# Designing an antibody Fv against a bacterial cold-shock protein

Target, a bacterial cold-shock protein: MSKEQGVVKWFNDAKGFGFIQRETGEDVFVHFRAIQGEGYRSLKEGQAVEFVVTTGDKGLQAEEVTKL

Starting Fv, numbered sequentially along each chain: VH: QVQLQQSGPRLVRPSQTLSLTCAISGDSVTKGLVLWSWIRQSPSRGLEWLGRTFYQSRWVNDYAVSVKSRITVNPDTSRNQFTLQLNSVTPEDTALYYCAREPVGFDAEDETGFQYWGQGTLVTVSS VL: QSALTQPASVSGSPGQSITISCTGTSSDIGRFDDVNWYQQHPDKAPKVLLYEISKRASGVSSRFSGSKSGNTASLTISGLQAEDQADYHCSSANGDVDVVFGGGTKLTVL

All structures and binding effects described here are computed, not measured.

## Heavy-chain CDR-H2 and CDR-H3

Round 1. Is the heavy-chain S57L/F106I variant predicted to bind more tightly than the starting design?

Result: No, about as tightly, so the start remains the working design. Heavy-chain S57 hydrogen-bonds to the backbone of target L60; leucine cannot, and rests against target F19 instead, perhaps an even trade. Heavy-chain I106 meets target W10, as the phenylalanine does.

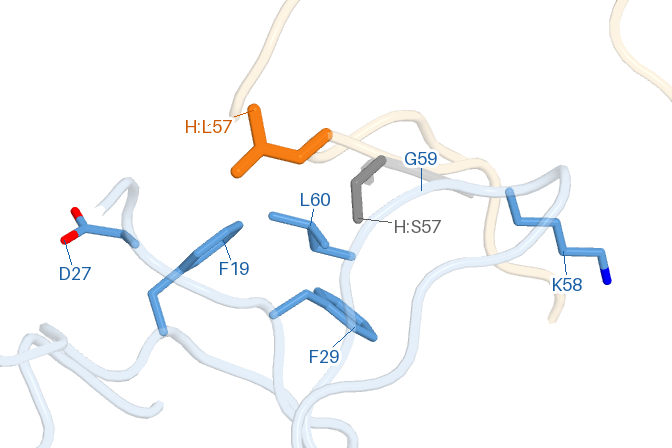
Heavy-chain S57L near target F19, F29 and L60, with the old side chain gray, the new one orange and target residues blue. Throughout, dashed lines are the polar contacts of just the one model drawn; some don't hold up in repeat predictions, and the text doesn't count them.

Round 2. How is binding affected by heavy-chain E102D?

Result: Hardly at all in the prediction, and the mutation is set aside. The shorter aspartate keeps the salt bridge to target K15 but loses glutamate's packing against it.

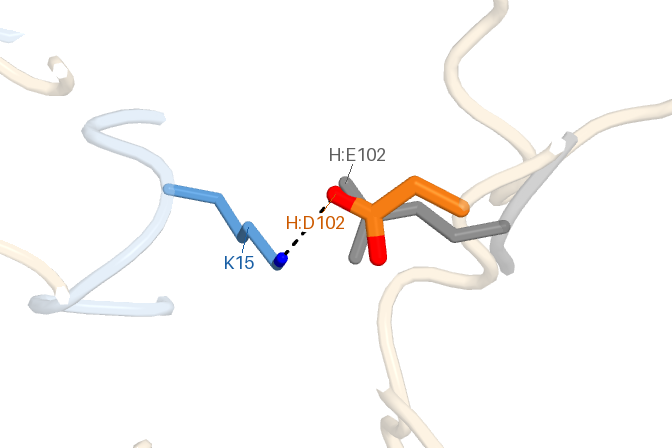
Heavy-chain E102D beside target K15.

Round 3. What does heavy-chain S57V/R58S/V60F do to complex formation?

Result: Complex formation is predicted to be favoured, and this becomes the working design. Heavy-chain V57 gives up serine's hydrogen bond to nestle among target F29, K58, G59, L60 and Q61, while its backbone pairs with that of target D57 and K58. Heavy-chain S58 preserves the hydrogen bond to target Q61, and heavy-chain F60 reaches target H31 as well as F29. A closer fit to this aromatic surface probably helps, though no mutation can be credited alone.

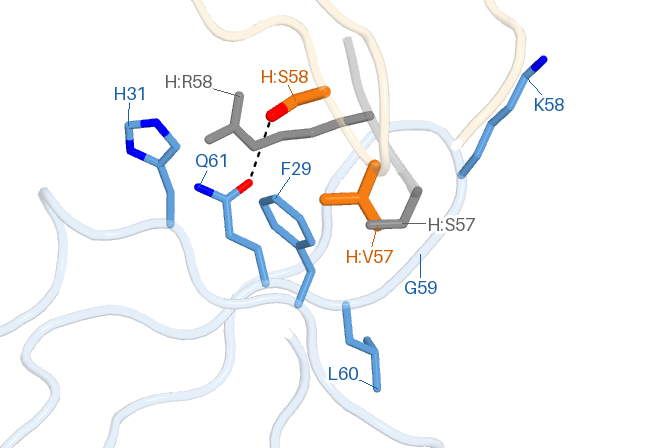
Heavy-chain S57V/R58S near target F29, H31 and K58 through Q61.

Round 4. Does heavy-chain F114L favour binding or disfavour it?

Result: It is predicted to favour it, and is kept. Neither side chain makes lasting contact with the target. Light-chain D96 gains contact with target Y40 and a hydrogen bond to the backbone of target R41, so the effect may be indirect, through loop positioning.

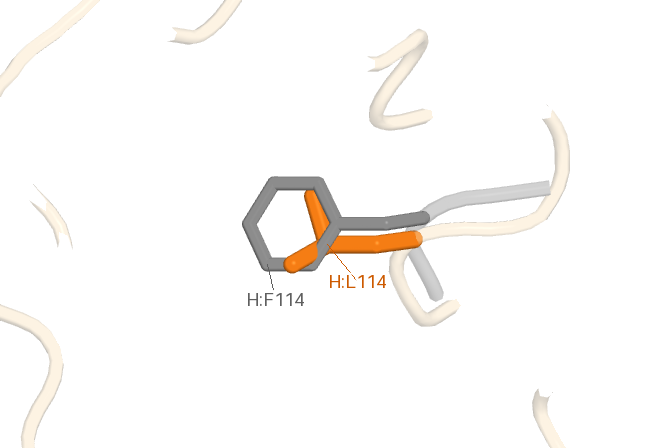
Heavy-chain F114L, with no target residue close enough to draw.

## Heavy-chain position 56 and the CDR1 loops

Round 5. Does heavy-chain Q56F with light-chain R31M improve or worsen binding?

Result: It worsens predicted binding, and both mutations are dropped. Heavy-chain position 56 shifts from target F19 and F29 to F17 and F29, while neighbouring heavy-chain V57 and S58 lose their hydrogen bonds, suggesting that the ring displaces the loop. Light-chain M31 loses arginine's salt bridge to target D13 and only grazes target Y40. Either mutation could be responsible.

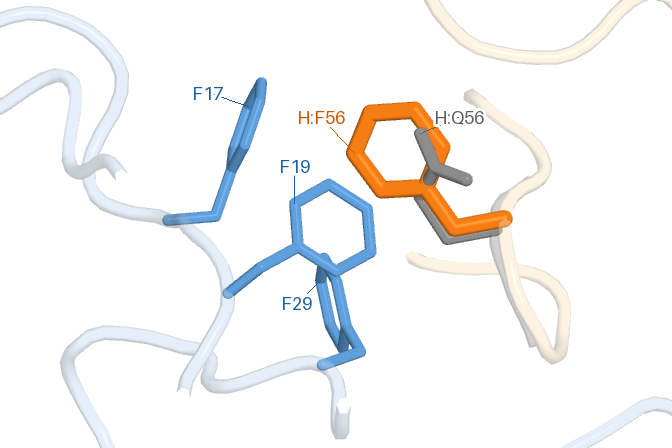
Heavy-chain Q56F near target F17, F19 and F29.

Round 6. Is the heavy-chain T30D/Q56A variant expected to bind more tightly than the working design?

Result: Yes, more tightly in the model, and both mutations carry forward. Heavy-chain A56 touches target F29 but no longer F19, while heavy-chain position 30 has no stable contact before or after. These contacts do not explain the gain.

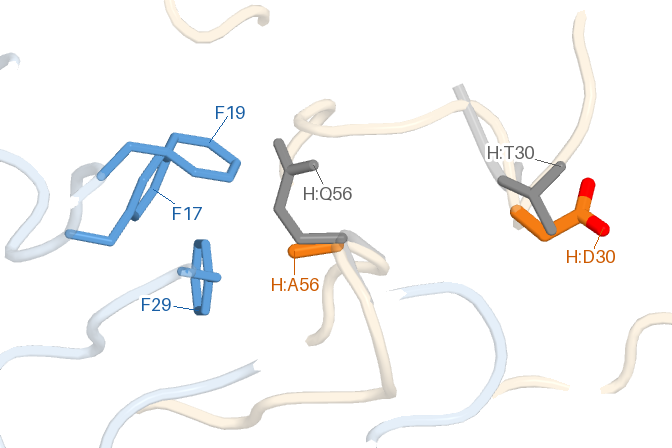
Heavy-chain T30D/Q56A with target F17, F19 and F29.

## Around target K15 and the aromatic surface

Round 7. How does heavy-chain E102D affect binding in the present working design?

Result: Positively, by prediction, and it is adopted. Either acid forms the salt bridge to target K15, so the contacts offer no clear cause. The contrast with round 2 suggests that this mutation's value depends on the surrounding sequence.

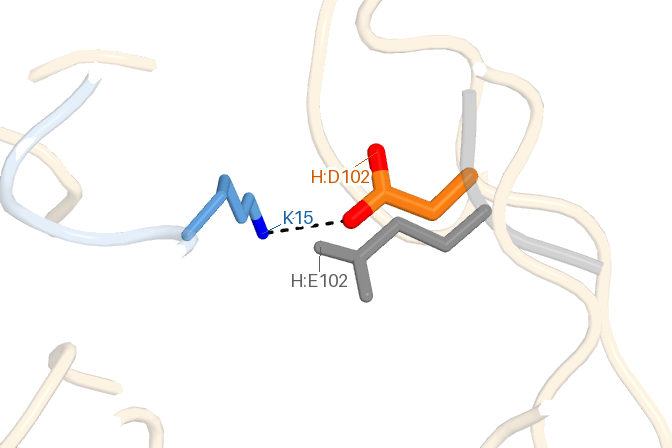
Heavy-chain E102D next to target K15.

Round 8. What outcome would you predict for complex formation with heavy-chain S58A/F60L/F106M?

Result: It is predicted to be strongly disfavoured, and the working design stands. Heavy-chain A58 lacks the hydroxyl that bonds to target Q61, and heavy-chain L60 keeps target F29 but loses H31. Heavy-chain M106 still lies against target W10, making the CDR-H2 losses the likelier cause.

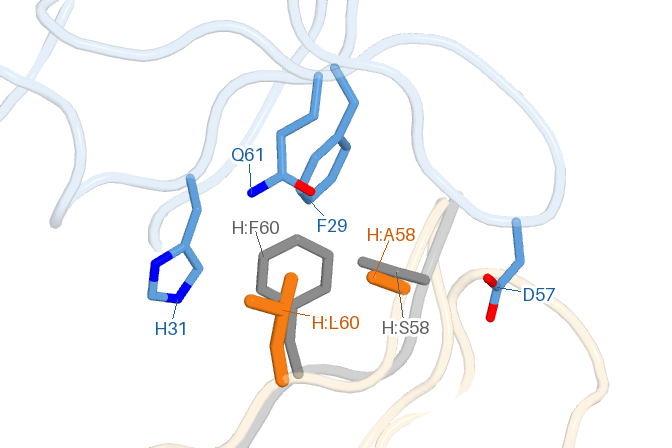
Heavy-chain S58A/F60L near target F29, H31 and Q61.

Round 9. Is binding favoured or disfavoured by heavy-chain F106L?

Result: Neither, the prediction suggests, so it is not taken up. Leucine takes over phenylalanine's contact with target W10, which apparently needs no aromatic partner here.

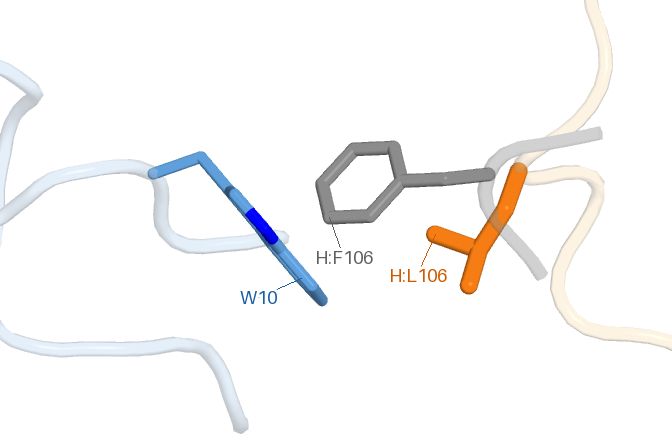
Heavy-chain F106L beside target W10.

Round 10. Can you tell whether heavy-chain F54V/F60M/V104E with light-chain D96W improves or worsens binding?

Result: It greatly worsens predicted binding, and the set is discarded. Heavy-chain V54 still touches target F17, and heavy-chain M60 target F29 and H31, but both lack the former rings. Heavy-chain V104 lies against target K15 and F17; glutamate instead hydrogen-bonds to target N12 and sits against W10 and F17, possibly a costly place for a charge. Light-chain position 96 moves from target F32 to Y40. The individual effects cannot be separated.

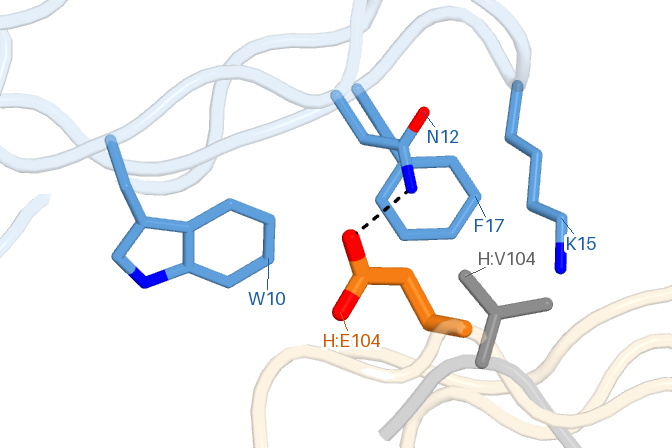
Heavy-chain V104E among target W10, N12, K15 and F17.

Round 11. Does the variant with heavy-chain Y55Q/P103N/F106L and light-chain D98E bind more tightly in the model than the working design?

Result: Yes, tighter binding is predicted, and all four mutations are kept. Heavy-chain Q55 retains tyrosine's contact with target K58 and adds a hydrogen bond to it, a plausible but unproven contributor. Heavy-chain N103 brushes target K15, where proline has no regular contact, and heavy-chain L106 stays on target W10. Neither acid at light-chain position 98 engages the target consistently.

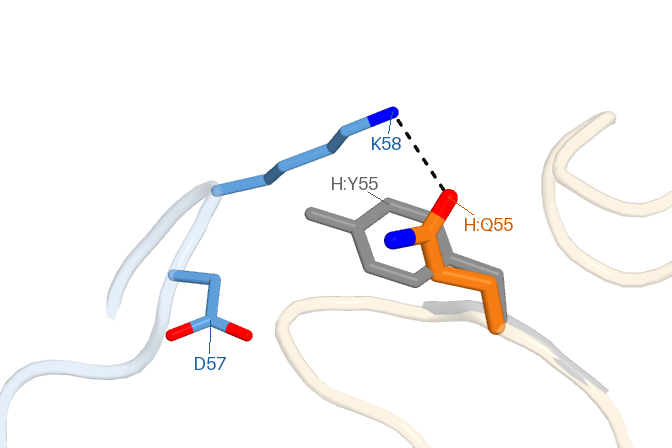
Heavy-chain Y55Q near target D57 and K58.

Round 12. How is binding affected by heavy-chain F60L/L106D with light-chain F32W?

Result: Very negatively in the prediction, so none is retained. Heavy-chain D106 loses leucine's contact with target W10, as might be expected of a short, charged side chain. Heavy-chain L60 still meets target F29 and H31, though without a ring, and light-chain W32 keeps the contacts with target D13 and A14. Lost hydrophobic packing on the heavy-chain side is a reasonable explanation.

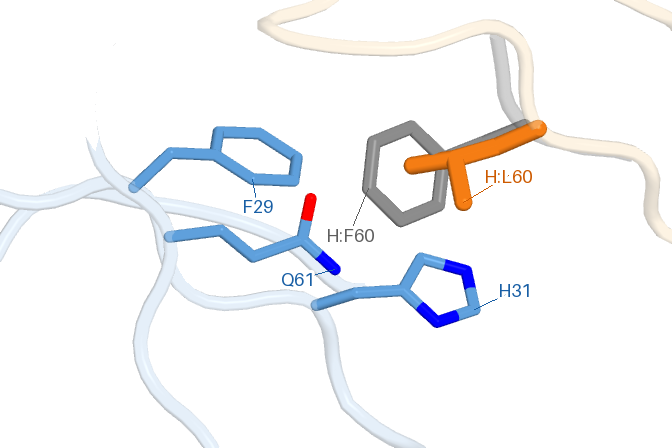
Heavy-chain F60L near target F29, H31 and Q61.

## Around target A14, K15 and G16

Round 13. What does light-chain D34E do to complex formation?

Result: It is predicted to leave it essentially unaffected, so aspartate stays. Both acids touch target A14 and form a salt bridge with target K15; the extra length seems to add nothing.

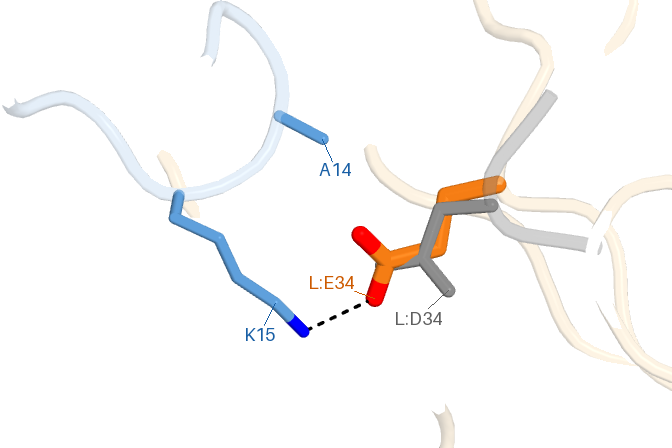
Light-chain D34E beside target A14 and K15.

Round 14. Does heavy-chain D30R/R52G favour binding or disfavour it?

Result: It strongly disfavours modelled binding and is rejected. Heavy-chain D30 only skims target K58, and arginine there brings like charges together. Heavy-chain G52 loses arginine's hydrogen bond to the target K15 backbone, while heavy-chain L35 loses touch with target K15 and F17. Both repulsion and lost anchoring may contribute.

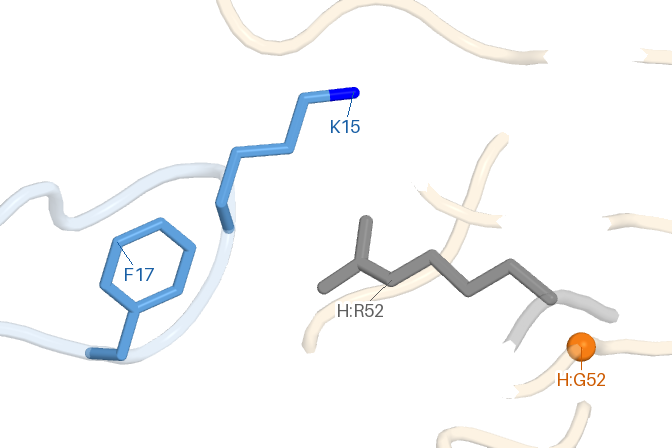
Heavy-chain R52G near target K15 and F17.

Round 15. Does light-chain V97T improve or worsen binding?

Result: It worsens predicted binding, so valine stays. Threonine keeps contact with target K15 and F32 but loses G16, and the hydrogen bond from light-chain S27 to target Y40 disappears. Because valine and threonine are similar in shape, the polar hydroxyl is probably what suits this spot poorly.

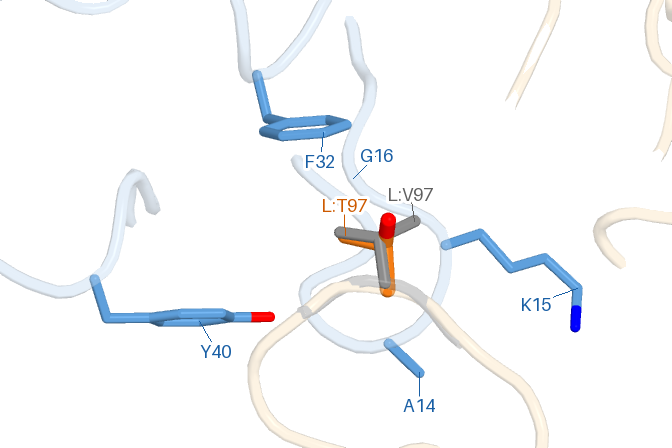
Light-chain V97T among target K15, G16, F32 and Y40.

## The whole interface

The best design comes from round 11 and is predicted to bind far better than the start, with a confidently modelled interface. It carries heavy-chain T30D/Y55Q/Q56A/S57V/R58S/V60F/E102D/P103N/F106L/F114L and light-chain D98E.

Its sequence: VH: QVQLQQSGPRLVRPSQTLSLTCAISGDSVDKGLVLWSWIRQSPSRGLEWLGRTFQAVSWFNDYAVSVKSRITVNPDTSRNQFTLQLNSVTPEDTALYYCARDNVGLDAEDETGLQYWGQGTLVTVSS VL: QSALTQPASVSGSPGQSITISCTGTSSDIGRFDDVNWYQQHPDKAPKVLLYEISKRASGVSSRFSGSKSGNTASLTISGLQAEDQADYHCSSANGDVEVVFGGGTKLTVL

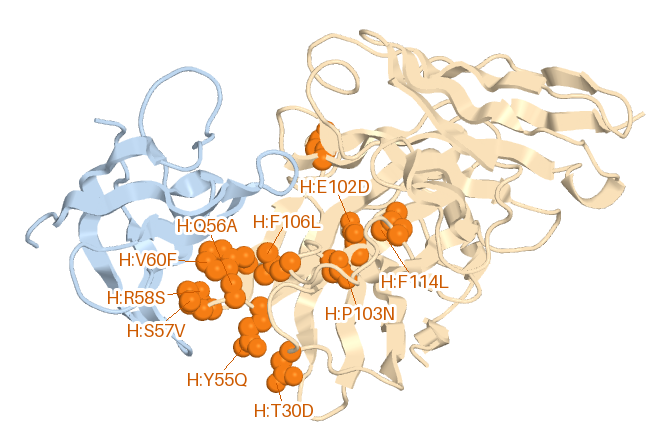
The final complex, with the target pale blue, the binder pale orange and side chains that differ from the start as orange spheres.

The predictions favour hydrophobic cover for the target's aromatic residues: heavy-chain F60 on target F29 and H31, heavy-chain F54 and V104 on target F17, and light-chain V97 on target F32. Either leucine or phenylalanine at heavy-chain position 106 suits target W10. They also favour compact heavy-chain A56, V57 and S58 beside target F29 and the stretch from D57 to Q61, although these residues arrive in combined mutations. Away from the target, leucine is preferred at heavy-chain position 114.

Polar partners complete the modelled fit: heavy-chain D102 and an acid at light-chain position 34 for target K15, heavy-chain R52 for that lysine's backbone, heavy-chain Q55 for target K58, and light-chain R31 for target D13.

The predictions argue most directly against threonine at light-chain position 97. On the less certain evidence of combined mutations, they also discourage losing the ring at heavy-chain position 60, adding one at heavy-chain position 56, placing acids against target W10, putting positive charge near target K58, and removing heavy-chain R52 or light-chain R31.